The starting design was an 80-residue helical minibinder, and it had no reliably modelled position on its target, the endoribonuclease YbeY from Clavibacter sepedonicus. All structures and binding changes here were predicted by computer rather than observed.

Target sequence: MSIEINNESAVEVDEPLIQRLATYALDTLHVHPDAELAIVMVDEGAMEQLHVQWMDEPGPTDVLSFPMDELRPGTEDRPTPAGLLGDIVVCPQVAAEQAVTAGHSTMEEILLLTAHGILHLLGFDHAEPDEEREMFGLQRDILIGFAMSERGR

Starting binder: LKSFFSPDYEKYKKLFDEQLSEFLELSDVSIEEFLFNKDVRVDFYDFLREKGISRKDRRKIYRLRYELQAENGFSNVYAH

Computed backbone of the complex, before any changes:
């Protein structure tokens, strides 16, 4: 198993669903199935500690991404080799707050944040307009494609 | 309650320090190369695997490199 999910938060989450979304995203981005990824749910206090430690900003945030091997997305002809993607840390309480504003469920927000984190681990960023269009376009396509694939279950 | 770095932080910190020191000596690689060359860090992770350290423990040990990098003014952590 290449994707580990650990819920260290007080919020119940659908871990199998998160794992299926992450698998879908990595397959879509042509990442080797043995590539390693960890996804951790933490409460607000733990997230605040990480946010202060690594970003020097107060308060919890919604997601943090810790790249390891700095892998890049593959292509159909040249998939990304097996390696260490890194870690994604999500705060379900912050996700729940954002989900209300966005008009969707907490789990839909957690899936969005997970896909966002995966794209960061693969070297996507949104510092410039062209990067932003590419990254958020892929993010949207992954979320829509996954939702459609889940309808056939 | 489990934390991102595990409640066994002192255990994993000791393992990180010990294993990194051994790796650098055996590989004739500087600490600076470890901090700033991802291929060296991948080799360190493989070194831990070859020693038979479990995948769960290897990940926890390897995460401590972020702490060392931050102490030396480097970070590649992303936020939303």

Each trial mutated the best binder so far, called the template, and was compared with it.

## Trial 1

We began with p.Lys2Phe + p.Arg65Glu + p.Val77Phe, at two loop sites and one in helix 4, none with defined contacts. The variant was inferior by the score. It too lacked a settled pose, so contacts offered no explanation.

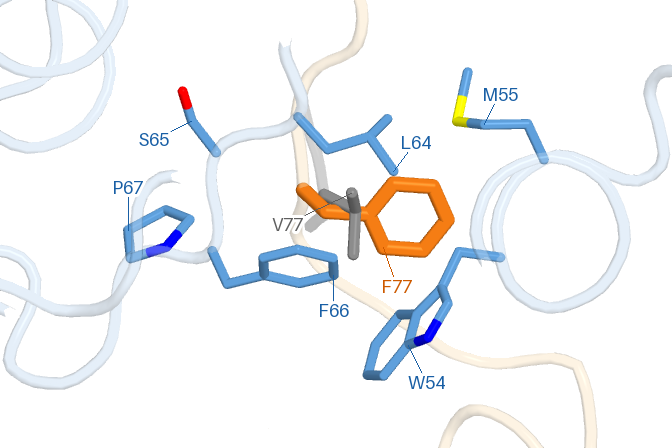
p.Val77Phe with target Trp54 and Phe66; in close-ups the old side chain is gray, the new one orange and target residues blue. Each close-up shows one of several predicted models, with close polar atoms joined by dashes; the description keeps to bonds found in a majority of the models.

## Trial 2

Next came p.Lys2Gly + p.Arg59Phe + p.Arg65Glu, removing three positive side chains with no assigned partners. This was predicted to diminish binding. The binder remained unplaced, and the cause was unclear.

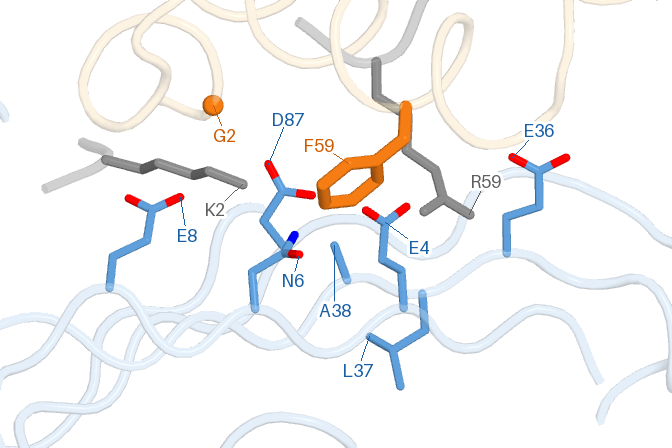
p.Arg59Phe and p.Lys2Gly with target Glu4, Glu36 and Asp87.

## Trial 3

With p.Phe5Asp + p.Lys38Glu + p.Ala70Asp, acids replaced three residues whose contacts were also undefined. The result was inferior by the score. No pose emerged, though added negative charge might have suited this acidic target poorly.

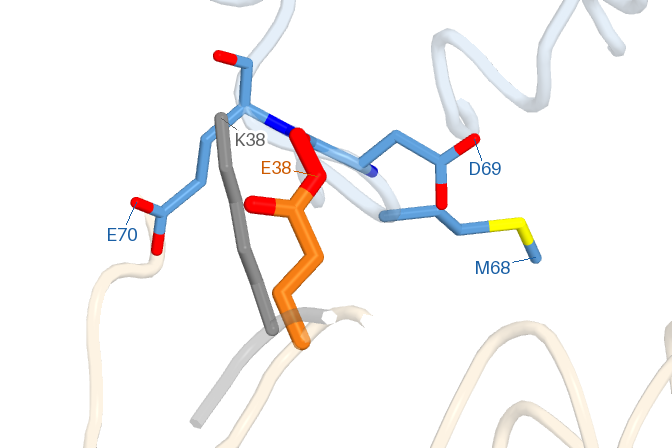
p.Lys38Glu with target Met68, Asp69 and Glu70.

## Trial 4

The set p.Val42Arg + p.Tyr62Met + p.Tyr78Lys changed helix 3, helix 4 and the tail of the still unplaced binder. It was far superior by the score and became the template.

Now there was a defined interface. Binder Lys78 formed a salt bridge with target Asp125, lay against His120 and paired its backbone with that of Ser65. Met62 rested on target Leu84, and Arg42 hydrogen-bonded to the backbone of target Ala82. Charge pairing and a flexible nonpolar contact plausibly helped together.

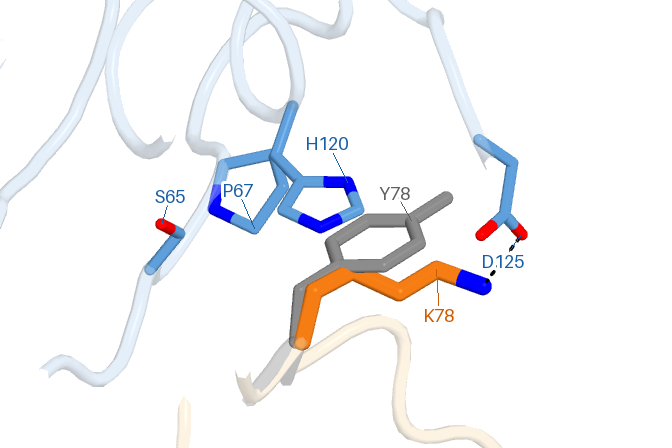
p.Tyr78Lys with target Ser65, His120 and Asp125.

## Trial 5

We then came to p.Phe4Ala + p.Arg59Lys + p.Tyr66Arg. Phe4 had touched target Phe66, Asp87 and Val89, while Arg59 paired with target Glu4 and Glu36. Binder Tyr66 lay against target Trp54, Phe66 and Met68 and hydrogen-bonded to Asp87.

Predicted binding diminished sharply, and the pose dissolved. Removing two aromatic rings from a largely nonpolar patch was a likely cause.

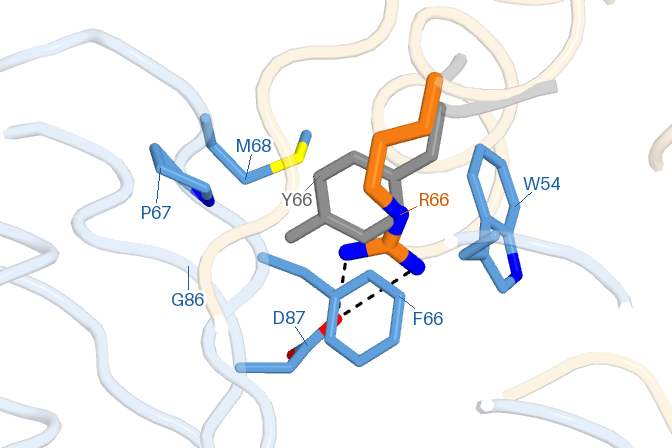
p.Tyr66Arg with target Trp54, Phe66, Met68 and Asp87.

## Trial 6

In p.Phe4Asn + p.Glu67His + p.Lys78Asn, the outgoing residues had contacted the target's Phe66 patch, Trp54 and Asp125, respectively. The variant was far inferior by the score.

Asn4 found no lasting partner, although His67 hydrogen-bonded to target Gln53. Asn78 kept the backbone pairing but lost the salt bridge, and the tail's backbone bonds to target His120 and His126 disappeared. Lysine's charge may have helped secure the whole tail.

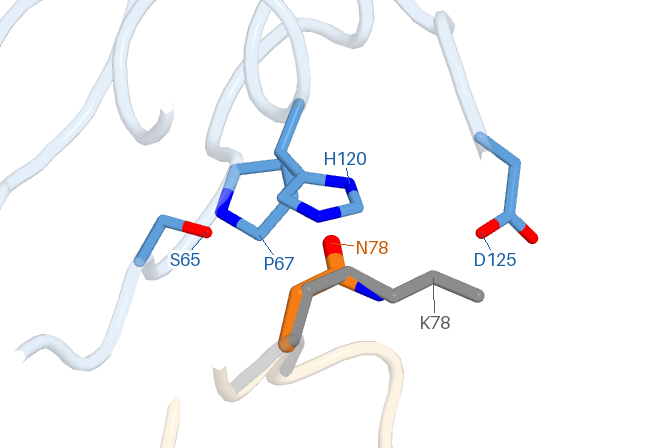
p.Lys78Asn with target Ser65, His120 and Asp125.

## Trial 7

Next was p.Arg63Gln + p.Tyr66Lys + p.Ser75Trp + p.Ala79Tyr. Arg63 and Tyr66 both bonded to target Asp87, Ser75 grazed target Trp54, and Ala79's backbone bonded to target His120. These mutations were predicted to diminish binding greatly. No reliable pose remained, perhaps because Asp87 lost both partners while the tail gained bulk.

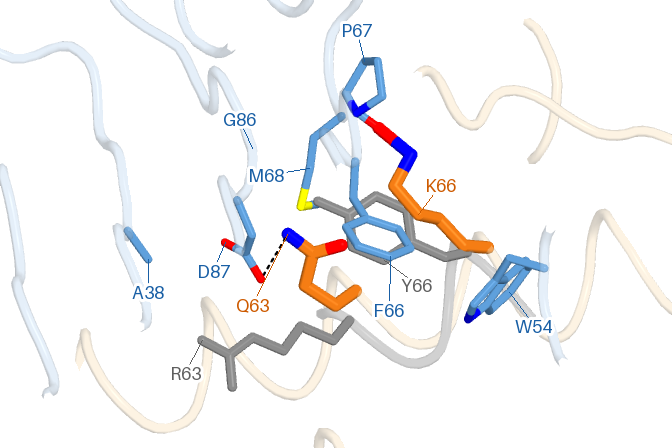
p.Tyr66Lys and p.Arg63Gln with target Trp54, Phe66 and Asp87.

## Trial 8

The tail alone changed in p.Asn76Trp + p.Val77Gln + p.His80Ala. Asn76 had touched target Pro67 and Glu70, and Val77 target Trp54 and Phe66. His80 hydrogen-bonded to target Asp62 and nestled against Val63, Leu113 and His116.

By the score, the variant was greatly inferior. It could no longer be placed, suggesting that the tail served as an anchor.

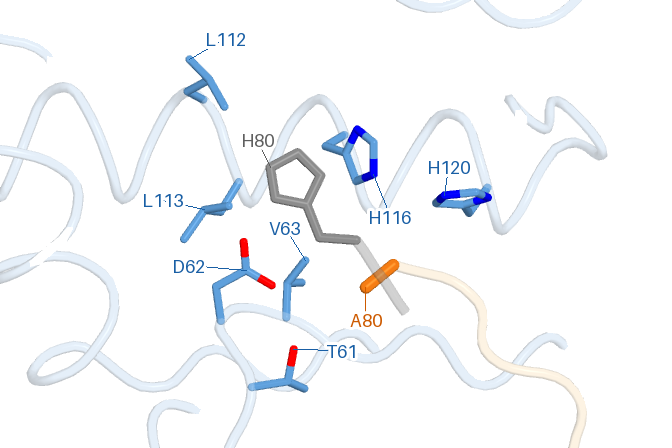
p.His80Ala with target Asp62, Val63, Leu113 and His116.

## Trial 9

For p.Leu1Ser + p.Arg55Lys + p.Arg65Tyr, the first two sites only brushed target Gln49 and Glu36. Arg65 lay on target Met68 and bonded to the backbone there and at Pro67. The combination was predicted to boost binding and was carried forward.

Ser1 had no steady partner, and Lys55 remained peripheral. Tyr65 gave up the hydrogen bonds but still lay on target Met68, now joined by binder Met62. Nonpolar cover may have suited that methionine, although binder Arg41 stopped packing against it.

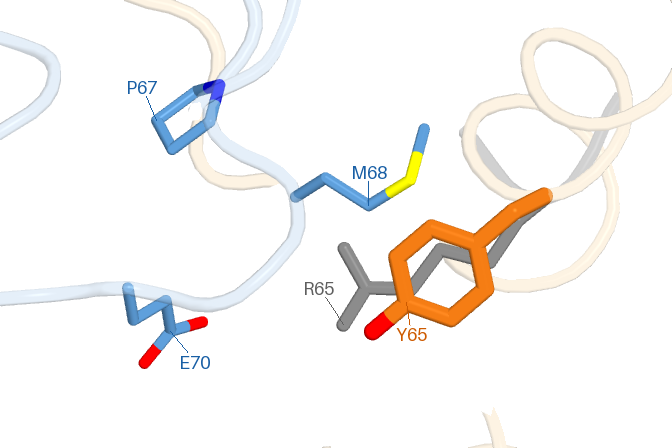
p.Arg65Tyr with target Pro67, Met68 and Glu70.

## Trial 10

Three side chains shrank in p.Arg63Asn + p.Asn76Ala + p.Ala79Gly, at sites contacting target Asp87, Pro67 and His120, respectively. This proved inferior by the score. Ala76 and Gly79 preserved their contacts, but Asn63 scarcely reached Asp87. The missing salt bridge was the simplest explanation, though glycine could also have loosened the tail.

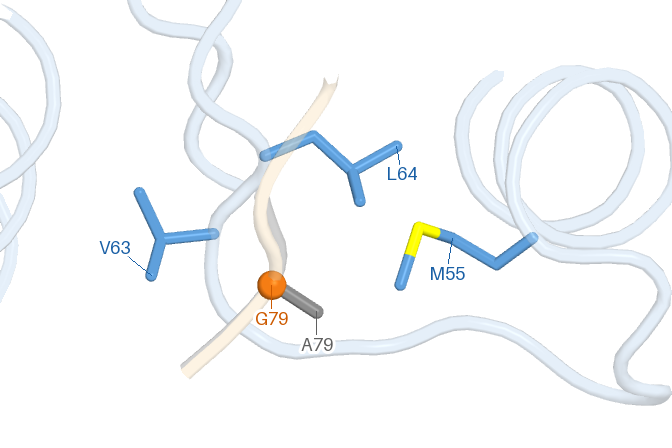
p.Ala79Gly with target Met55, Val63 and Leu64.

## Trial 11

Then came p.Ser3Met + p.Arg63Trp + p.Gln69Glu + p.Ala70Tyr. The old residues had touched target Ala46, Asp87, Glu70 (faintly) and Trp54, in that order. The prediction was for diminished binding.

Met3 added contact with target Leu50, Tyr70 stayed on Trp54, and Glu69 had no partner. Trp63 spread over target Leu50, Phe66, Asp87 and Val89, while binder Phe4 lost its contacts there. Tryptophan apparently displaced a neighbour as well as sacrificing the salt bridge.

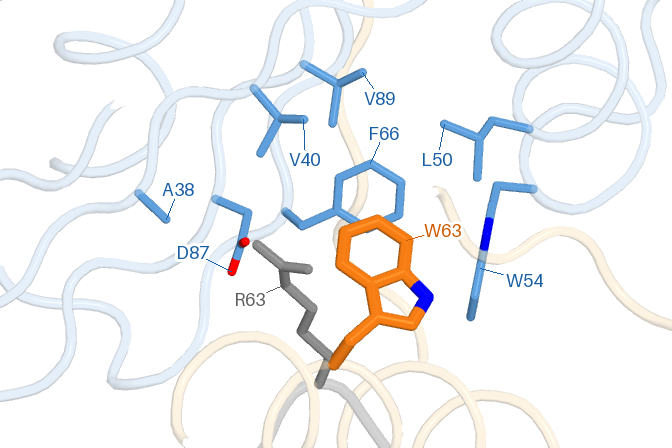
p.Arg63Trp with target Leu50, Phe66, Asp87 and Val89.

## Trial 12

The set p.Ser3Gln + p.Arg42Lys + p.Arg63Tyr + p.Ala70Ser altered residues contacting target Ala46, Ala82, Asp87 and Trp54, respectively. It was far inferior by the score, with no dependable pose. Losing Arg63 probably contributed, but the milder declines in trials 10 and 11 suggested that this was not the whole story.

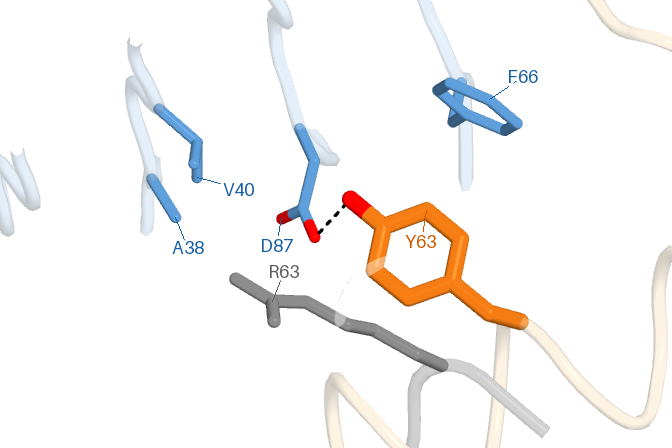
p.Arg63Tyr with target Val40, Phe66 and Asp87.

## Trial 13

In p.Phe4Leu + p.Ile31Val + p.Gln69Lys + p.Asn72His, Phe4 had sat on target Leu50, Asp87 and Val89, and Gln69 had skimmed target Glu70. The other two had no steady contacts. The variant was superior by the score and took over as template.

Leu4 settled on target Trp54, while binder Phe5 gained target Val40, Phe66 and Asp87. Lys69 formed a salt bridge with target Glu70; Val31 and His72 stayed out of contact. Both the repacking and the new charge pair could have helped.

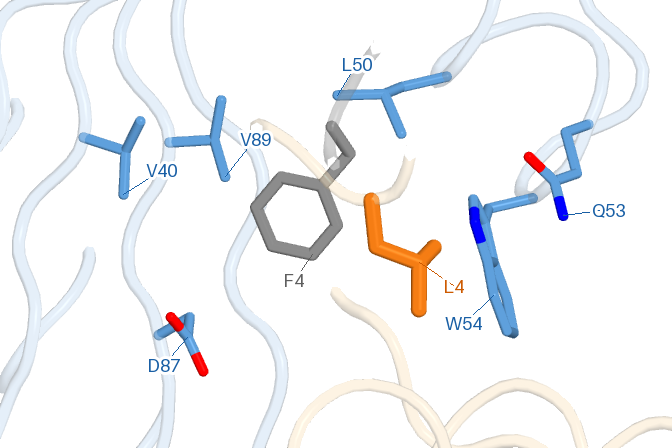
p.Phe4Leu with target Leu50, Trp54 and Val89.

## Trial 14

Next, p.Arg59His + p.Tyr66Asp + p.Glu67Gly + p.Ala79Val replaced Arg59's links to target Glu4 and Glu36, Tyr66's central packing, Glu67's contacts with target Gln53 and Trp54, and the alanine beside target His120. Predicted binding diminished steeply, and the pose was lost. Aspartate at binder position 66 would have removed the ring and faced target Asp87 with like charge, while glycine could have weakened helix 4.

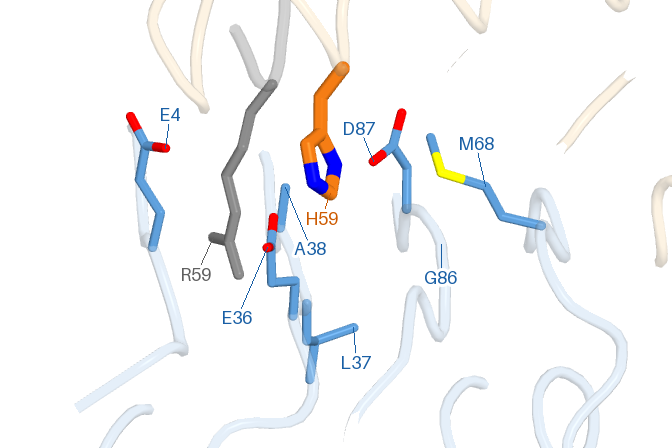
p.Arg59His with target Glu4, Glu36 and Asp87.

## Trial 15

With p.Tyr45His + p.Arg63Glu + p.Glu67Asp, the affected side chains had bonded to target Glu36, Asp87 and Gln53, respectively. The score marked this variant as far inferior.

His45 kept target Leu84 but lost Glu36, and the shorter Asp67 hardly reached target Gln53 or Trp54. Glu63 sat close to target Asp87, probably turning attraction into repulsion.

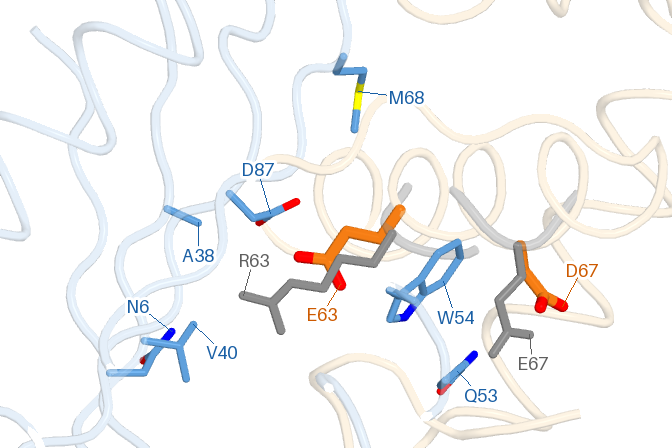
p.Arg63Glu and p.Glu67Asp with target Gln53, Trp54 and Asp87.

## Trial 16

The combination p.Leu4Gln + p.Arg63Glu + p.Tyr66Lys + p.Lys69Arg changed a contact with target Trp54, two partners of target Asp87 and the bridge to target Glu70. It was predicted to diminish binding severely. The binder had no settled placement, plausibly because lost nonpolar packing compounded the charge reversal at position 63.

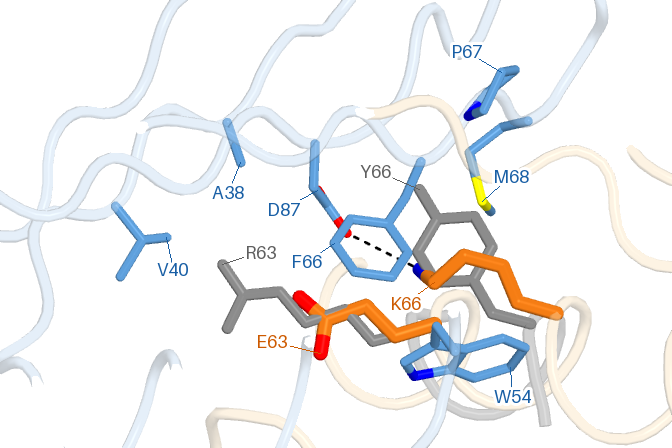
p.Tyr66Lys and p.Arg63Glu with target Trp54, Phe66 and Asp87.

## Trial 17

We turned to p.Arg41Lys + p.Arg59Lys + p.Met62Tyr. Arg41 paired with target Asp69 and bonded to the Met68 backbone. Arg59 combined its salt bridges with bonds to the backbone of target Ser2 and Leu37, and Met62 lay on target Met68 and Leu84. The outcome was far inferior by the score.

Lys41 made only glancing contact, Lys59 retained the salt bridges without the backbone bonds, and Tyr62 kept methionine's partners. Charge alone seemed insufficient, perhaps because position 41 needed arginine's reach; tyrosine's bulk may also have mattered.

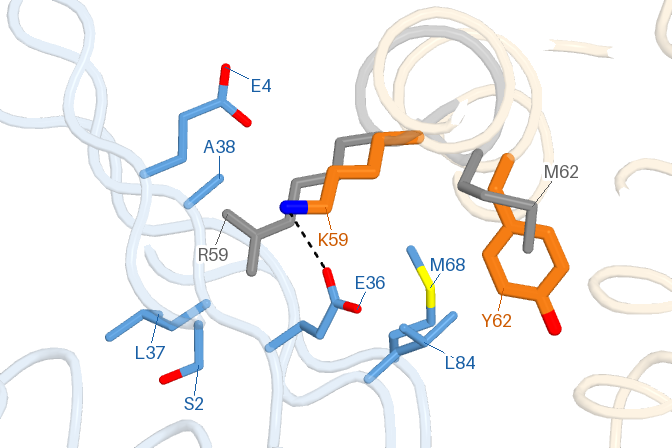
p.Arg59Lys and p.Met62Tyr with target Glu4, Glu36, Met68 and Leu84.

## Trial 18

In p.Leu4Ala + p.Arg41Met + p.Tyr66His, the original residues engaged target Trp54, Asp69 and the patch around Asp87, respectively. A large drop in binding was predicted.

Ala4 touched target Ala46 instead, and Met41 packed without its predecessor's polar bonds. His66 still met target Trp54, Phe66 and Met68 but lost tyrosine's hydrogen bonds. Packing alone apparently fell short, despite a new salt bridge from binder Lys38 to target Glu70.

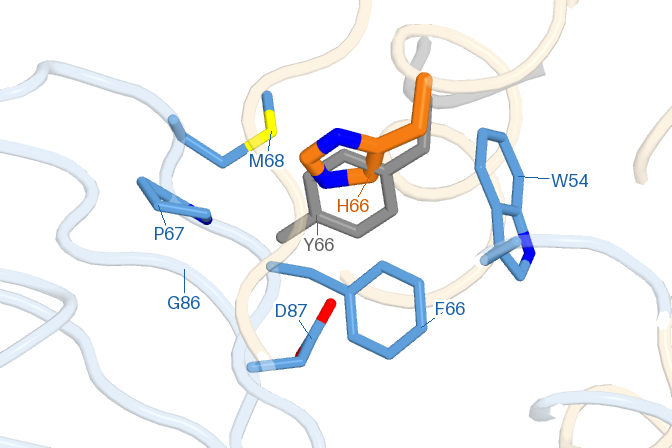
p.Tyr66His with target Trp54, Phe66, Met68 and Asp87.

## Trial 19

The set p.Lys2Ala + p.Lys56Phe + p.Arg59His replaced two lysines that grazed target Gln49 and Glu4, plus the arginine bridging Glu4 and Glu36. Predicted binding was essentially unchanged, and the template stayed.

Ala2 had no partner, Phe56 rested on target Glu4, and His59 touched target Ala38 and hydrogen-bonded to Asp87. These contacts may have offset the lost salt bridges, so Arg59 was replaceable in this setting.

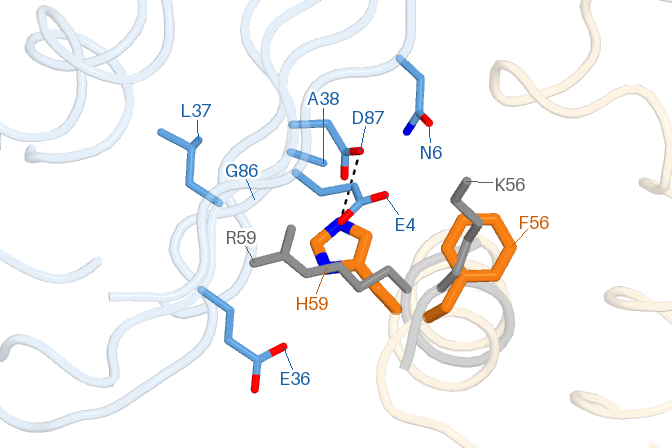
p.Arg59His and p.Lys56Phe with target Glu4, Ala38 and Asp87.

## What the target favored

The best design came from trial 13 and also carried the mutations of trials 4 and 9. It was far superior to the start by the score, with a confidently modelled interface.

Final binder: SKSLFSPDYEKYKKLFDEQLSEFLELSDVSVEEFLFNKDVRRDFYDFLREKGISKKDRRKIMRLYYELKAEHGFSNVKAH

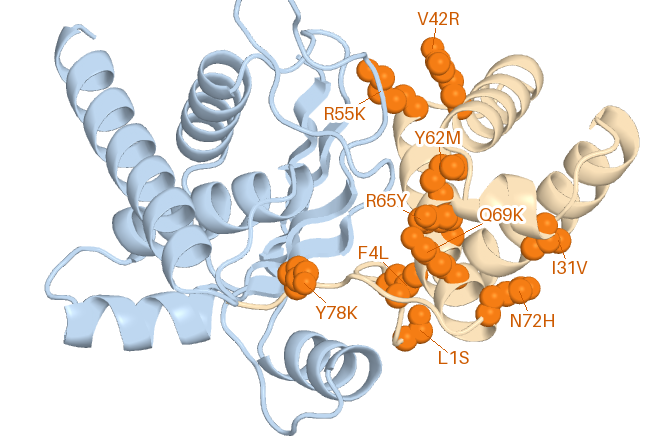
The final complex, with the target pale blue, the binder pale orange and side chains differing from the start as orange spheres.

Because mutations came in groups, the roles of single residues remained inferences. The predictions favored a nonpolar centre, with binder Leu4, Phe5, Tyr66 and Val77 covering the patch around target Trp54 and Phe66, and Met62 and Tyr65 on target Met68. Binder Tyr66 supplied both a ring and hydrogen bonding, and every variant that replaced it fared far worse.

Around that centre, they favored positive side chains facing the target's acids: Arg63 for Asp87, Arg41 for Asp69, Lys69 for Glu70 and Lys78 for Asp125. Position 59 had more latitude. The tail was best left with its backbone bonds intact and His80 beside target Asp62 and His116.

They argued against acids facing target Asp87, bulky rings at binder position 63, tiny or polar residues at position 4, and assuming that lysine could stand in for arginine at position 41.